# Mutating a nanobody against a DUF1318 protein

The target is a DUF1318 domain-containing protein from Dissulfuribacter thermophilus, possibly just one domain of it: MFFVGMNYSAFAVDPIKEAKARMLKRIPAILELKQKGIVGENNRGFLELIRQDKRAKKLVDDENRDRRIIYAFISKQQGVSIDVVERLRAKQIRHKARPGEWLQDQTGRWYKKR

The starting binder is a 119-residue nanobody: QVQLVESGGGLVQPGGSLRLSCAASGFTFSDYGMYWVRQAPGKGPEWLSHMSLGGTNTKYTDSVKGRFTISRDNAKNTLYLQMNSLKPDDTAVYYCVAVDVFDEEIKYWGQGTQVTVSS

In silico complex, binder last:
Amino acid sequence: MFFVGMNYSAFAVDPIKEAKARMLKRIPAILELKQKGIVGENNRGFLELIRQDKRAKKLVDDENRDRRIIYAFISKQQGVSIDVVERLRAKQIRHKARPGEWLQDQTGRWYKKR
Amino acid sequence: QVQLVESGGGLVQPGGSLRLSCAASGFTFSDYGMYWVRQAPGKGPEWLSHMSLGGTNTKYTDSVKGRFTISRDNAKNTLYLQMNSLKPDDTAVYYCVAVDVFDEEIKYWGQGTQVTVSS
Repeated sequence: MFFVGMNYSAFAVDPIKEAKARMLKRIPAILELKQKGIVGENNRGFLELIRQDKRAKKLVDDENRDRRIIYAFISKQQGVSIDVVERLRAKQIRHKARPGEWLQDQTGRWYKKR
Repeated sequence: QVQLVESGGGLVQPGGSLRLSCAASGFTFSDYGMYWVRQAPGKGPEWLSHMSLGGTNTKYTDSVKGRFTISRDNAKNTLYLQMNSLKPDDTAVYYCVAVDVFDEEIKYWGQGTQVTVSS
């Protein structure tokens, strides 16, 4: 629980709530695309296409727009650069990913999680 | 396993000082928002102080501002609460809490340490 006396959160929460709601609705589609090897998770906490796919590109762009909104909010809230937030999220995503999903290592190389 | 262990509580006279410690294990300490929370008998929890992800920002509730200081030692994976000018109203169990900044419903609590301020 964060301190309520920091009112900047009230104005940021509405765009954050909307972004989270859109992201929640995309989860089944993202999981399907990951299973098919069409998308993967890069080392900055964003989706990337592994194979070209026009429908997947739209979904990737929309998801990344919403993720960027969330990362910017956390960056301001925590007083750290957005880079720190992005790399922390990428670390969490790599930890939670299912075997066979595409991930990107620290050097930028793509691999399938074992 | 995420574990948080508080220590440094005890009995102290009004006007006295205590320093609480929270030793963290099973996670990278700086990856979480860290809080001190207290609960007095018969009252709900009071979230006293917050140290942001990475430790660059600190916040305090009005009841402790100016008297309590949150700090950390990343090398020891330990959070501290320096408590000065203690009052009987500060009597409570004090907890260290780690909160996931991407999902605030995910919280890890220590077992708490008792602070009693009495003559």

The site combines a helical surface of the target, including Tyr71, Ile74, Val85, Leu88, Arg89, Lys91 and Gln92, with a helix end and loop running from Gln77 to Val80. The target's N-terminal residues also take part.

The nanobody's CDR3 loop sets Val101 and Phe102 against the helices, CDR2 hydrogen-bonds around the target's Gln78, and Asp31 in CDR1 pairs with the target's Lys91. Numbering is sequential along each chain and follows no antibody scheme.

All structures and binding effects here are computed, and none has been tested in an experiment. Each design is made from, and compared with, the best so far, which we call the working design.

## Asp31Trp, Leu53Ser and Phe102Glu

It would seem that these mutations leave predicted affinity far lower. The variant has no reliable modeled position on the target. Originally, Asp31 forms a salt bridge with the target's Lys91, Leu53 rests against its Gln78 and Leu88, and Phe102 lies among its helices. A charge is lost and two hydrophobic side chains turn polar, so the blame cannot be assigned to any one change.

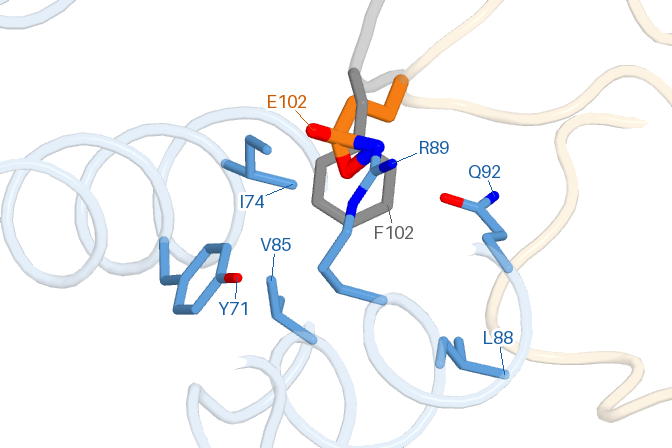
Phe102Glu, with the old side chain in gray, the new one in orange, and target residues including Tyr71, Ile74 and Leu88 in blue. Only one of the repeated predictions is pictured each time, with dashes for its possible hydrogen bonds; the discussion ignores those that don't recur across predictions.

## Phe102Leu

Given Phe102Leu alone, the variant is expected to fall short of the working design in binding. Phenylalanine touches the target's Tyr71, Ile74, Val85, Leu88, Arg89 and Gln92, while the leucine variant cannot be placed with confidence. Being hydrophobic is apparently not enough: a broad, flat ring probably covers this patch better than a smaller, branched side chain.

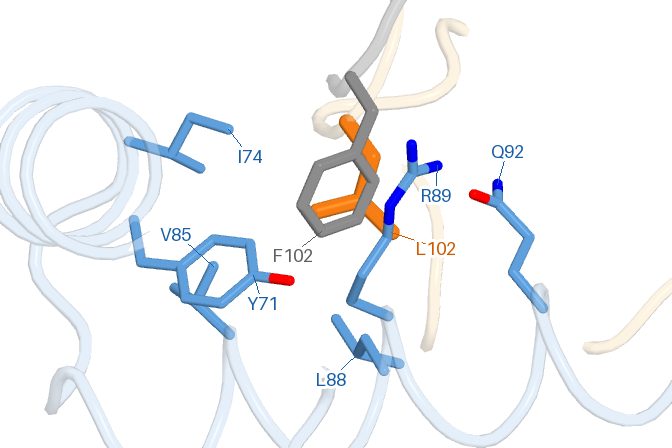
Phe102Leu beside the target's Tyr71, Ile74, Val85 and Leu88.

## Asp31Leu

Next comes Asp31Leu, and predicted affinity worsens. Leucine keeps aspartate's contact with the target's Leu88 but cannot form the salt bridge to Lys91. The binder's Phe102 also loses touch with Leu88. A new salt bridge between the binder's Asp100 and the target's Lys96 does not appear to compensate, which suggests that the original charge pair is useful.

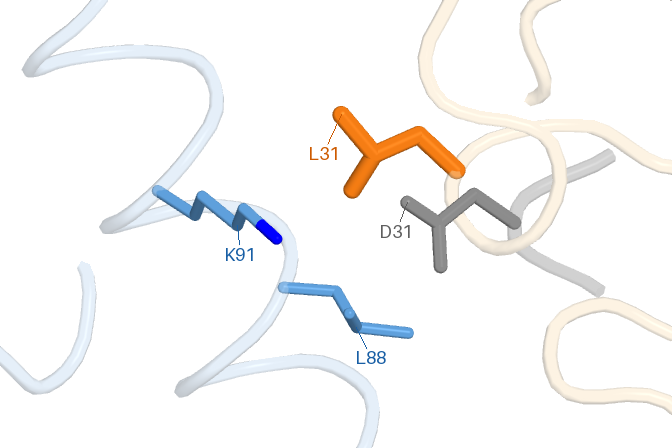
Asp31Leu with the target's Leu88 and Lys91.

## Phe102Asp

Phe102Asp would seem to leave predicted affinity much lower, and no dependable binding arrangement emerges. Aspartate is too short to span the surface that the ring covers, and burying a charge against the target's Ile74, Val85 and Leu88 would mean giving up favorable contact with water. The target's positively charged Arg89 is nearby, but apparently offers no rescue.

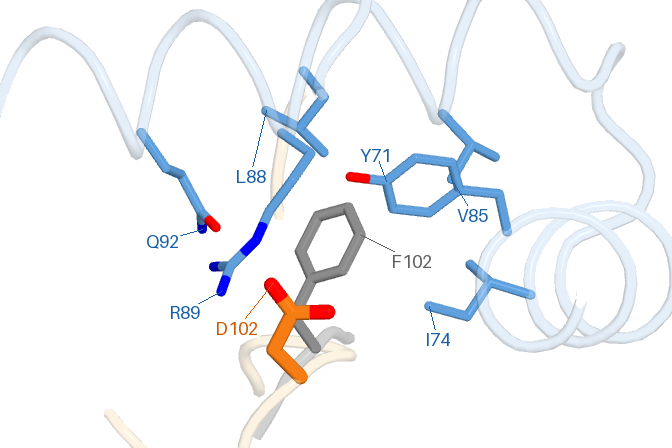
Phe102Asp laid onto the earlier design's pose, near the target's Ile74, Val85, Leu88 and Arg89.

## Thr28Met, Lys59Arg and Asp100Gly

With these mutations, the variant is expected to fall far short of the working design. Its placement is uncertain. Beforehand, Thr28 makes no consistent contact, Lys59 only grazes the target's Gln77, and Asp100 hydrogen-bonds to the target's Gln92. Glycine removes that bonding group and may loosen CDR3, making it a plausible culprit, though its effect is not isolated.

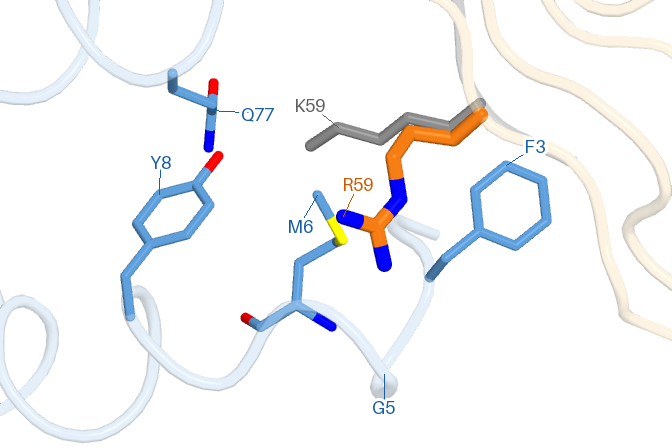
Lys59Arg laid onto the earlier design's pose, with the target's Phe3, Met6, Tyr8 and Gln77.

## Ser52Tyr, Leu53Asn and Asn57Ser

For this CDR2 trio, predicted affinity drops sharply, and the model settles on no trustworthy complex. All three original residues hydrogen-bond with the target's Gln78, Leu53 doing so through its backbone. Tyrosine may crowd this close approach, asparagine gives up a hydrophobic surface, and serine shortens the reach at position 57. Any of them could contribute.

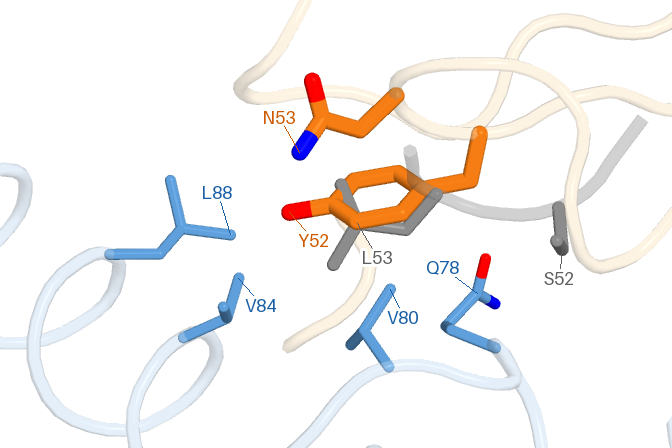
Ser52Tyr and Leu53Asn near the target's Gln78, Val80, Val84 and Leu88.

## Ser52Gly

It would seem that Ser52Gly leaves predicted affinity higher. Serine's hydrogen bond to the backbone of the target's Gln78 disappears, and glycine only brushes that residue, but its neighbors adjust. Leu53 gains a backbone-to-backbone hydrogen bond with Gln78 and now rests on the target's Val80 instead of Leu88. Asn57 bonds to the backbone of the target's Lys76 and Gln77.

Removing the side chain may give CDR2 the room or flexibility to fit better. This becomes the working design.

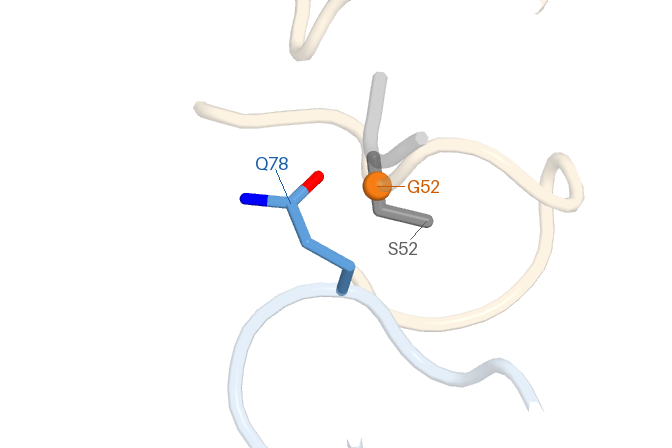
Ser52Gly next to the target's Gln78.

## Leu53Ile, Thr56Ala and Phe102Met

Given these mutations, the variant is expected to bind far more weakly than the working design. Ile53 keeps contact with the target's Gln78 and Val80 but lacks the backbone-to-backbone bond. Ala56 loses threonine's faint contact with the target's Gly79. Met102 preserves most of the ring's contacts but misses the target's Tyr71. Small losses may add up here, and even chemically conservative swaps can be costly together.

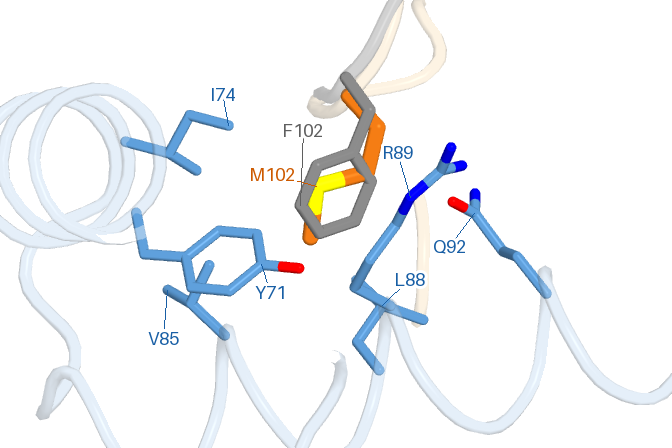
Phe102Met among the target's Tyr71, Ile74, Val85, Leu88, Arg89 and Gln92.

## Gly33Ser, Leu53Asn and Glu104Leu

This combination brings a steep fall in predicted affinity, with no reliable placement. In the working design, Gly33 and Glu104 lightly touch the target's Gln78 and Gln77, respectively, while Leu53 is well engaged with Gln78 and Val80. Putting a polar amide in place of that leucine is a reasonable suspect, but the other mutations cannot be excluded.

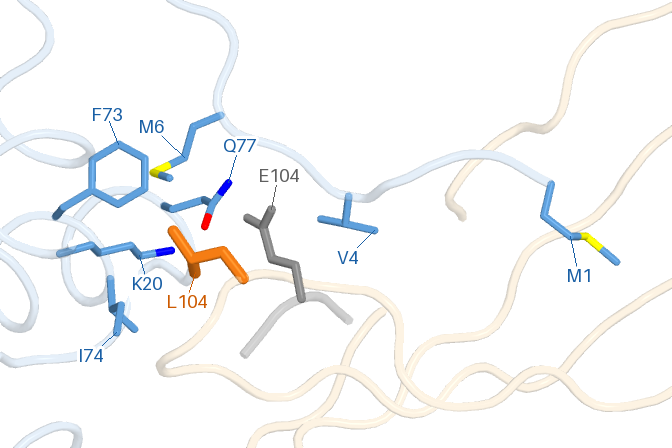
Glu104Leu with target residues including Met1, Lys20, Phe73 and Gln77.

## Leu53Gly

On its own, Leu53Gly appears to leave predicted affinity far lower, and the binding geometry becomes uncertain. Leucine's hydrogen bonds use its backbone, so glycine could in principle keep them. The likely losses are the side chain's fit against the target's Gln78 and Val80, and its restraint on a loop that now has glycines at 52 through 55.

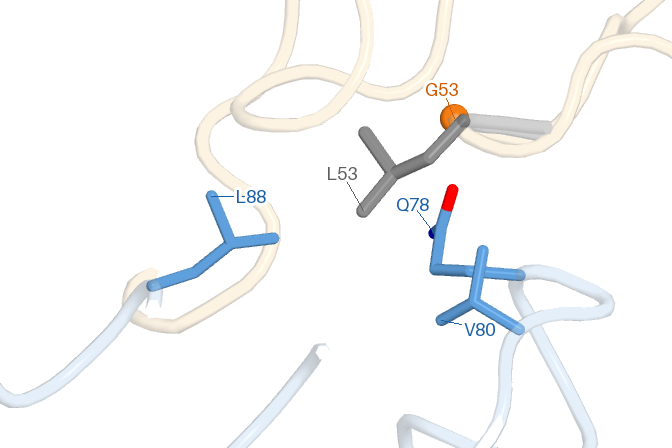
Leu53Gly beside the target's Gln78, Val80 and Leu88.

## Gly52Leu, Asn57Glu and Glu104Ala

With this set, the variant is expected to trail the working design by a wide margin. It has no convincing docked arrangement. Leucine adds bulk where Gly52 skims the target's Gln78. Glutamate cannot donate hydrogen bonds as Asn57 can to the target's Lys76 and Gln77 backbone, and alanine removes an acid near Gln77. Crowding at 52 would fit earlier results but remains an inference.

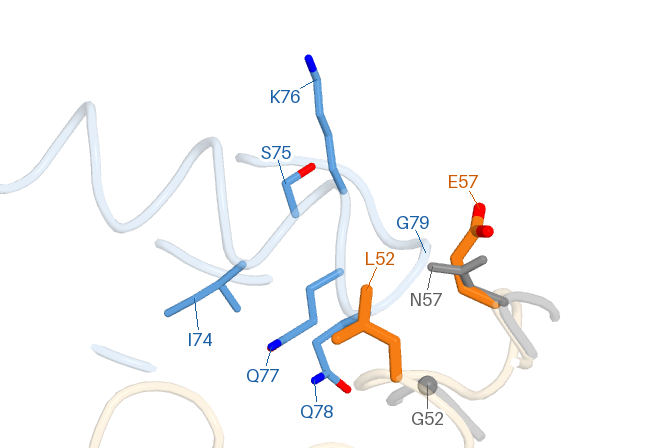
Asn57Glu and Gly52Leu laid onto the earlier design's pose, along the target's Ile74 to Gly79.

## Gly33Ser, Tyr35Ser and Asn57Phe

These mutations improve predicted affinity. Position 33 still just brushes the target's Gln78, and position 35 has no consistent contact before or after. Phe57 gives up asparagine's hydrogen bonds and its contact with the target's Gly79, only grazing Gln77, and Leu53 loses its backbone-to-backbone bond. Meanwhile, the binder's framework residue Trp47 gains contact with the target's Phe3 and Met6.

The mutated residues' own contacts do not explain the gain. A smaller residue at 35 might make room for the target's N-terminus, but no mutation can take individual credit. All three enter the working design.

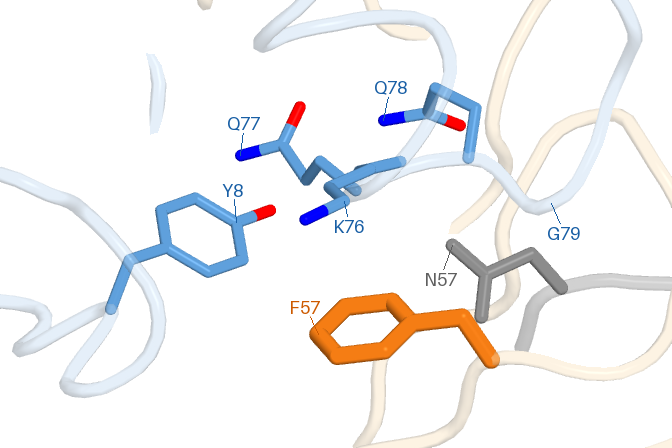
Asn57Phe near the target's Tyr8 and Lys76 to Gly79.

## Val101Gln

It would seem that Val101Gln leaves modeled affinity much lower. Valine nestles against the target's Ile74 and Gln78, whereas glutamine keeps only Gln78. Next door, Phe102 loses the target's Gln92. A compact, nonpolar side chain probably suits Ile74 better and may also help position the neighboring ring.

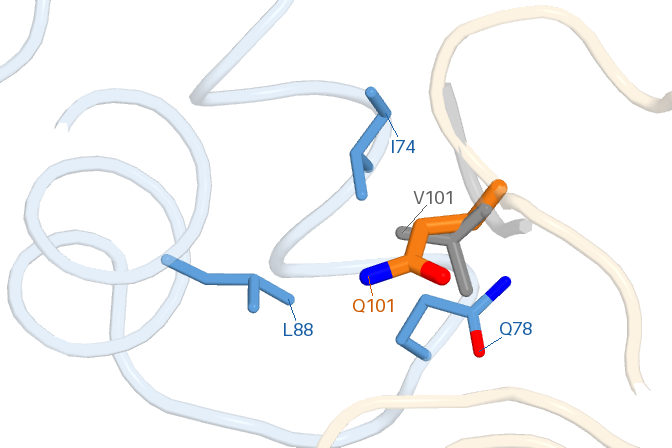
Val101Gln with the target's Ile74, Gln78 and Leu88.

## Asp31Gln

Given Asp31Gln, the variant is expected to bind less well than the working design. Glutamine still touches the target's Leu88, but the Lys91 salt bridge is gone and the nanobody shifts. Its Trp47 trades the target's Phe3 for Tyr8, while its Val99 and Trp109 reach the target's Tyr8 and Met1, respectively. With both leucine and glutamine faring worse here, the negative charge looks like the valuable feature.

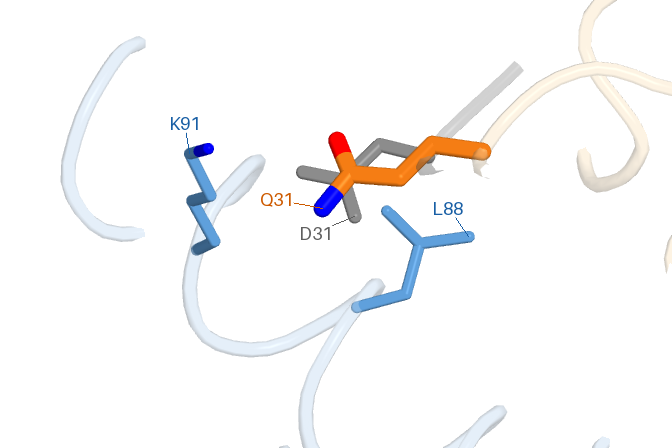
Asp31Gln beside the target's Leu88 and Lys91.

## Phe57Ile

With Phe57Ile, predicted affinity improves. Where phenylalanine only skims the target's Gln77, isoleucine settles against Gln78 and Gly79, although the binder's Trp47 loses the target's Met6. Gly79 has no side chain, and a compact, branched residue may fit its exposed backbone better than a rigid ring does. Ile57 is carried into the working design.

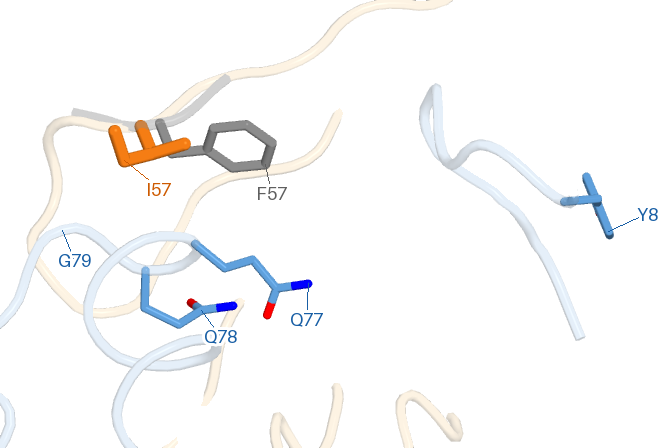
Phe57Ile with the target's Tyr8, Gln77, Gln78 and Gly79.

## Gly54Tyr

Gly54Tyr would seem to leave predicted affinity lower. Glycine lightly touches the target's Gln78 to Val80, while tyrosine lies against Val80 and Val84. The binder's Thr56 also gains hydrogen bonds to the backbone of the target's Gln78 and Gly79. These added contacts do not explain the decline. Perhaps the CDR2 turn needs a backbone shape that glycine adopts more easily.

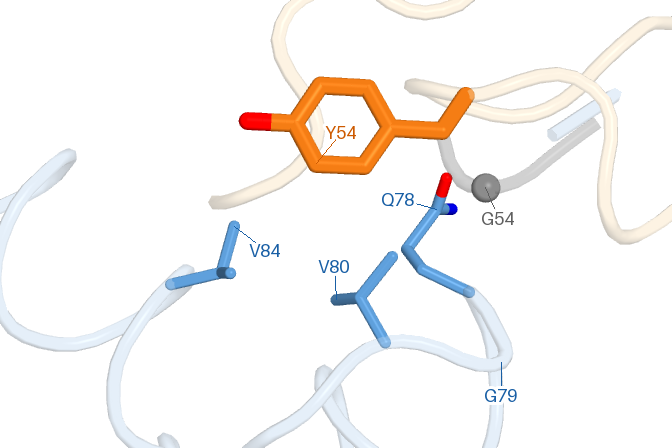
Gly54Tyr near the target's Gln78, Gly79, Val80 and Val84.

## Leu53Ala

Given Leu53Ala, binding is expected to fall short of the working design's. Alanine retains the backbone hydrogen bond to the target's Gln78 but loses leucine's close fit against Gln78 and Val80. Ile57 also loses the target's Gly79. Together with the glycine result, this suggests that the leucine side chain contributes beyond the hydrogen bond.

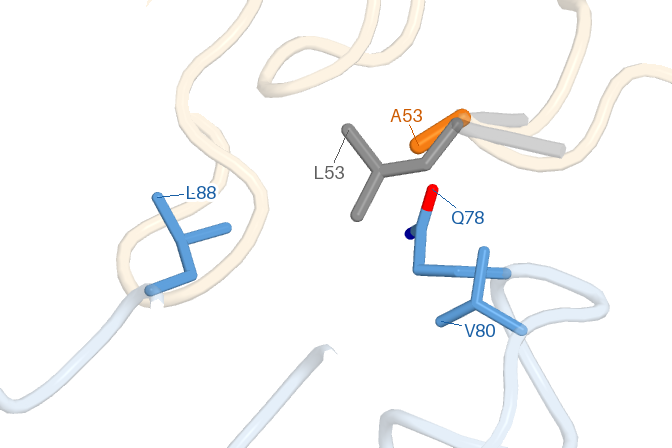
Leu53Ala beside the target's Gln78, Val80 and Leu88.

## Phe29Ile, Ser33Asp and Glu105Pro

Here predicted affinity worsens greatly. Asp33 turns serine's light contact with the target's Gln78 into a hydrogen bond, but the nanobody shifts: Leu53, Ile57 and Val101 lose the target's Val80, Gly79 and Gln78, respectively. Positions 29 and 105 make no consistent target contact in either form, yet could alter loop shape. Which mutation drives the shift is unresolved.

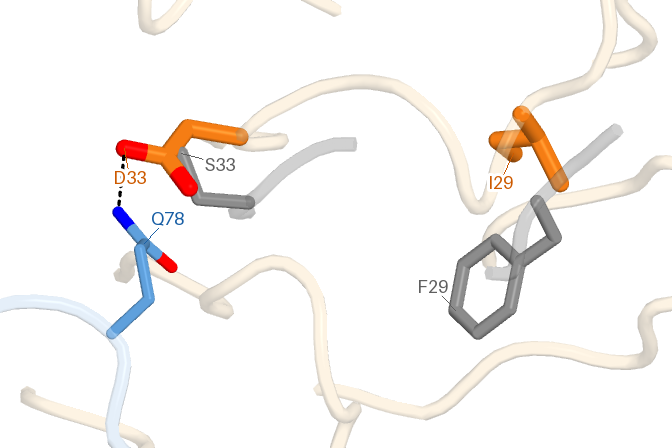
Ser33Asp and Phe29Ile, shown with the target's Gln78.

## Ser33Met, Gly52Glu and Phe102Tyr

It would seem that these mutations leave predicted affinity far lower, and the complex cannot be modeled reliably. Methionine and glutamate add bulk where small residues skim the target's Gln78. Tyrosine keeps the ring at 102 but brings a hydroxyl to a largely nonpolar patch. Since they arrive together, tyrosine's own effect is unknown.

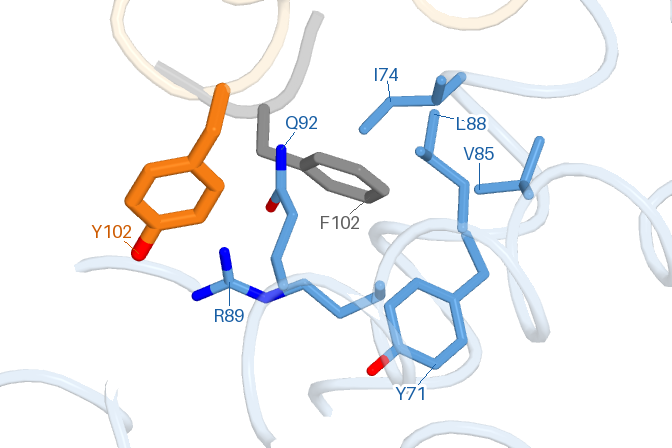
Phe102Tyr laid onto the earlier design's pose, among the target's Tyr71, Ile74, Val85 and Leu88.

## What this target wants from a binder

The best design overall is the one produced by Phe57Ile: QVQLVESGGGLVQPGGSLRLSCAASGFTFSDYSMSWVRQAPGKGPEWLSHMGLGGTITKYTDSVKGRFTISRDNAKNTLYLQMNSLKPDDTAVYYCVAVDVFDEEIKYWGQGTQVTVSS

Relative to the start, it carries Gly33Ser, Tyr35Ser, Ser52Gly and Asn57Ile. It is predicted to bind far better, and its interface is modeled with confidence.

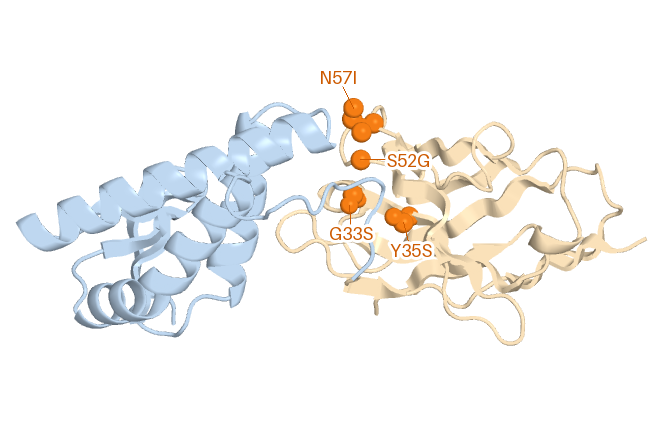
The whole final complex, with the target in pale blue, the binder in pale orange, and side chains that differ from the start as orange spheres.

Against the target's helices, the predictions favor phenylalanine at binder position 102, spanning the patch around Tyr71, Ile74, Val85 and Leu88, with a compact, nonpolar valine at 101 against Ile74. They also favor aspartate at 31, opposite the target's Lys91.

Around the target's Gln78 to Val80, they favor glycine at binder positions 52 and 54, a full leucine side chain at 53, and isoleucine over phenylalanine at 57. The serines at 33 and 35 are supported only as part of a combination.

The final model also has the binder's Asp100 hydrogen-bonding to the target's Gln92, Glu104 meeting Met1 and Gln77, and Trp47 resting on Phe2. None of these binder positions is tested alone.

The predictions argue against shrinking or charging 102, making 101 polar, neutralizing 31, trimming 53, or adding bulk at 54 and probably 52. A new hydrogen bond or a larger contact surface is favored far less consistently than keeping these close fits intact.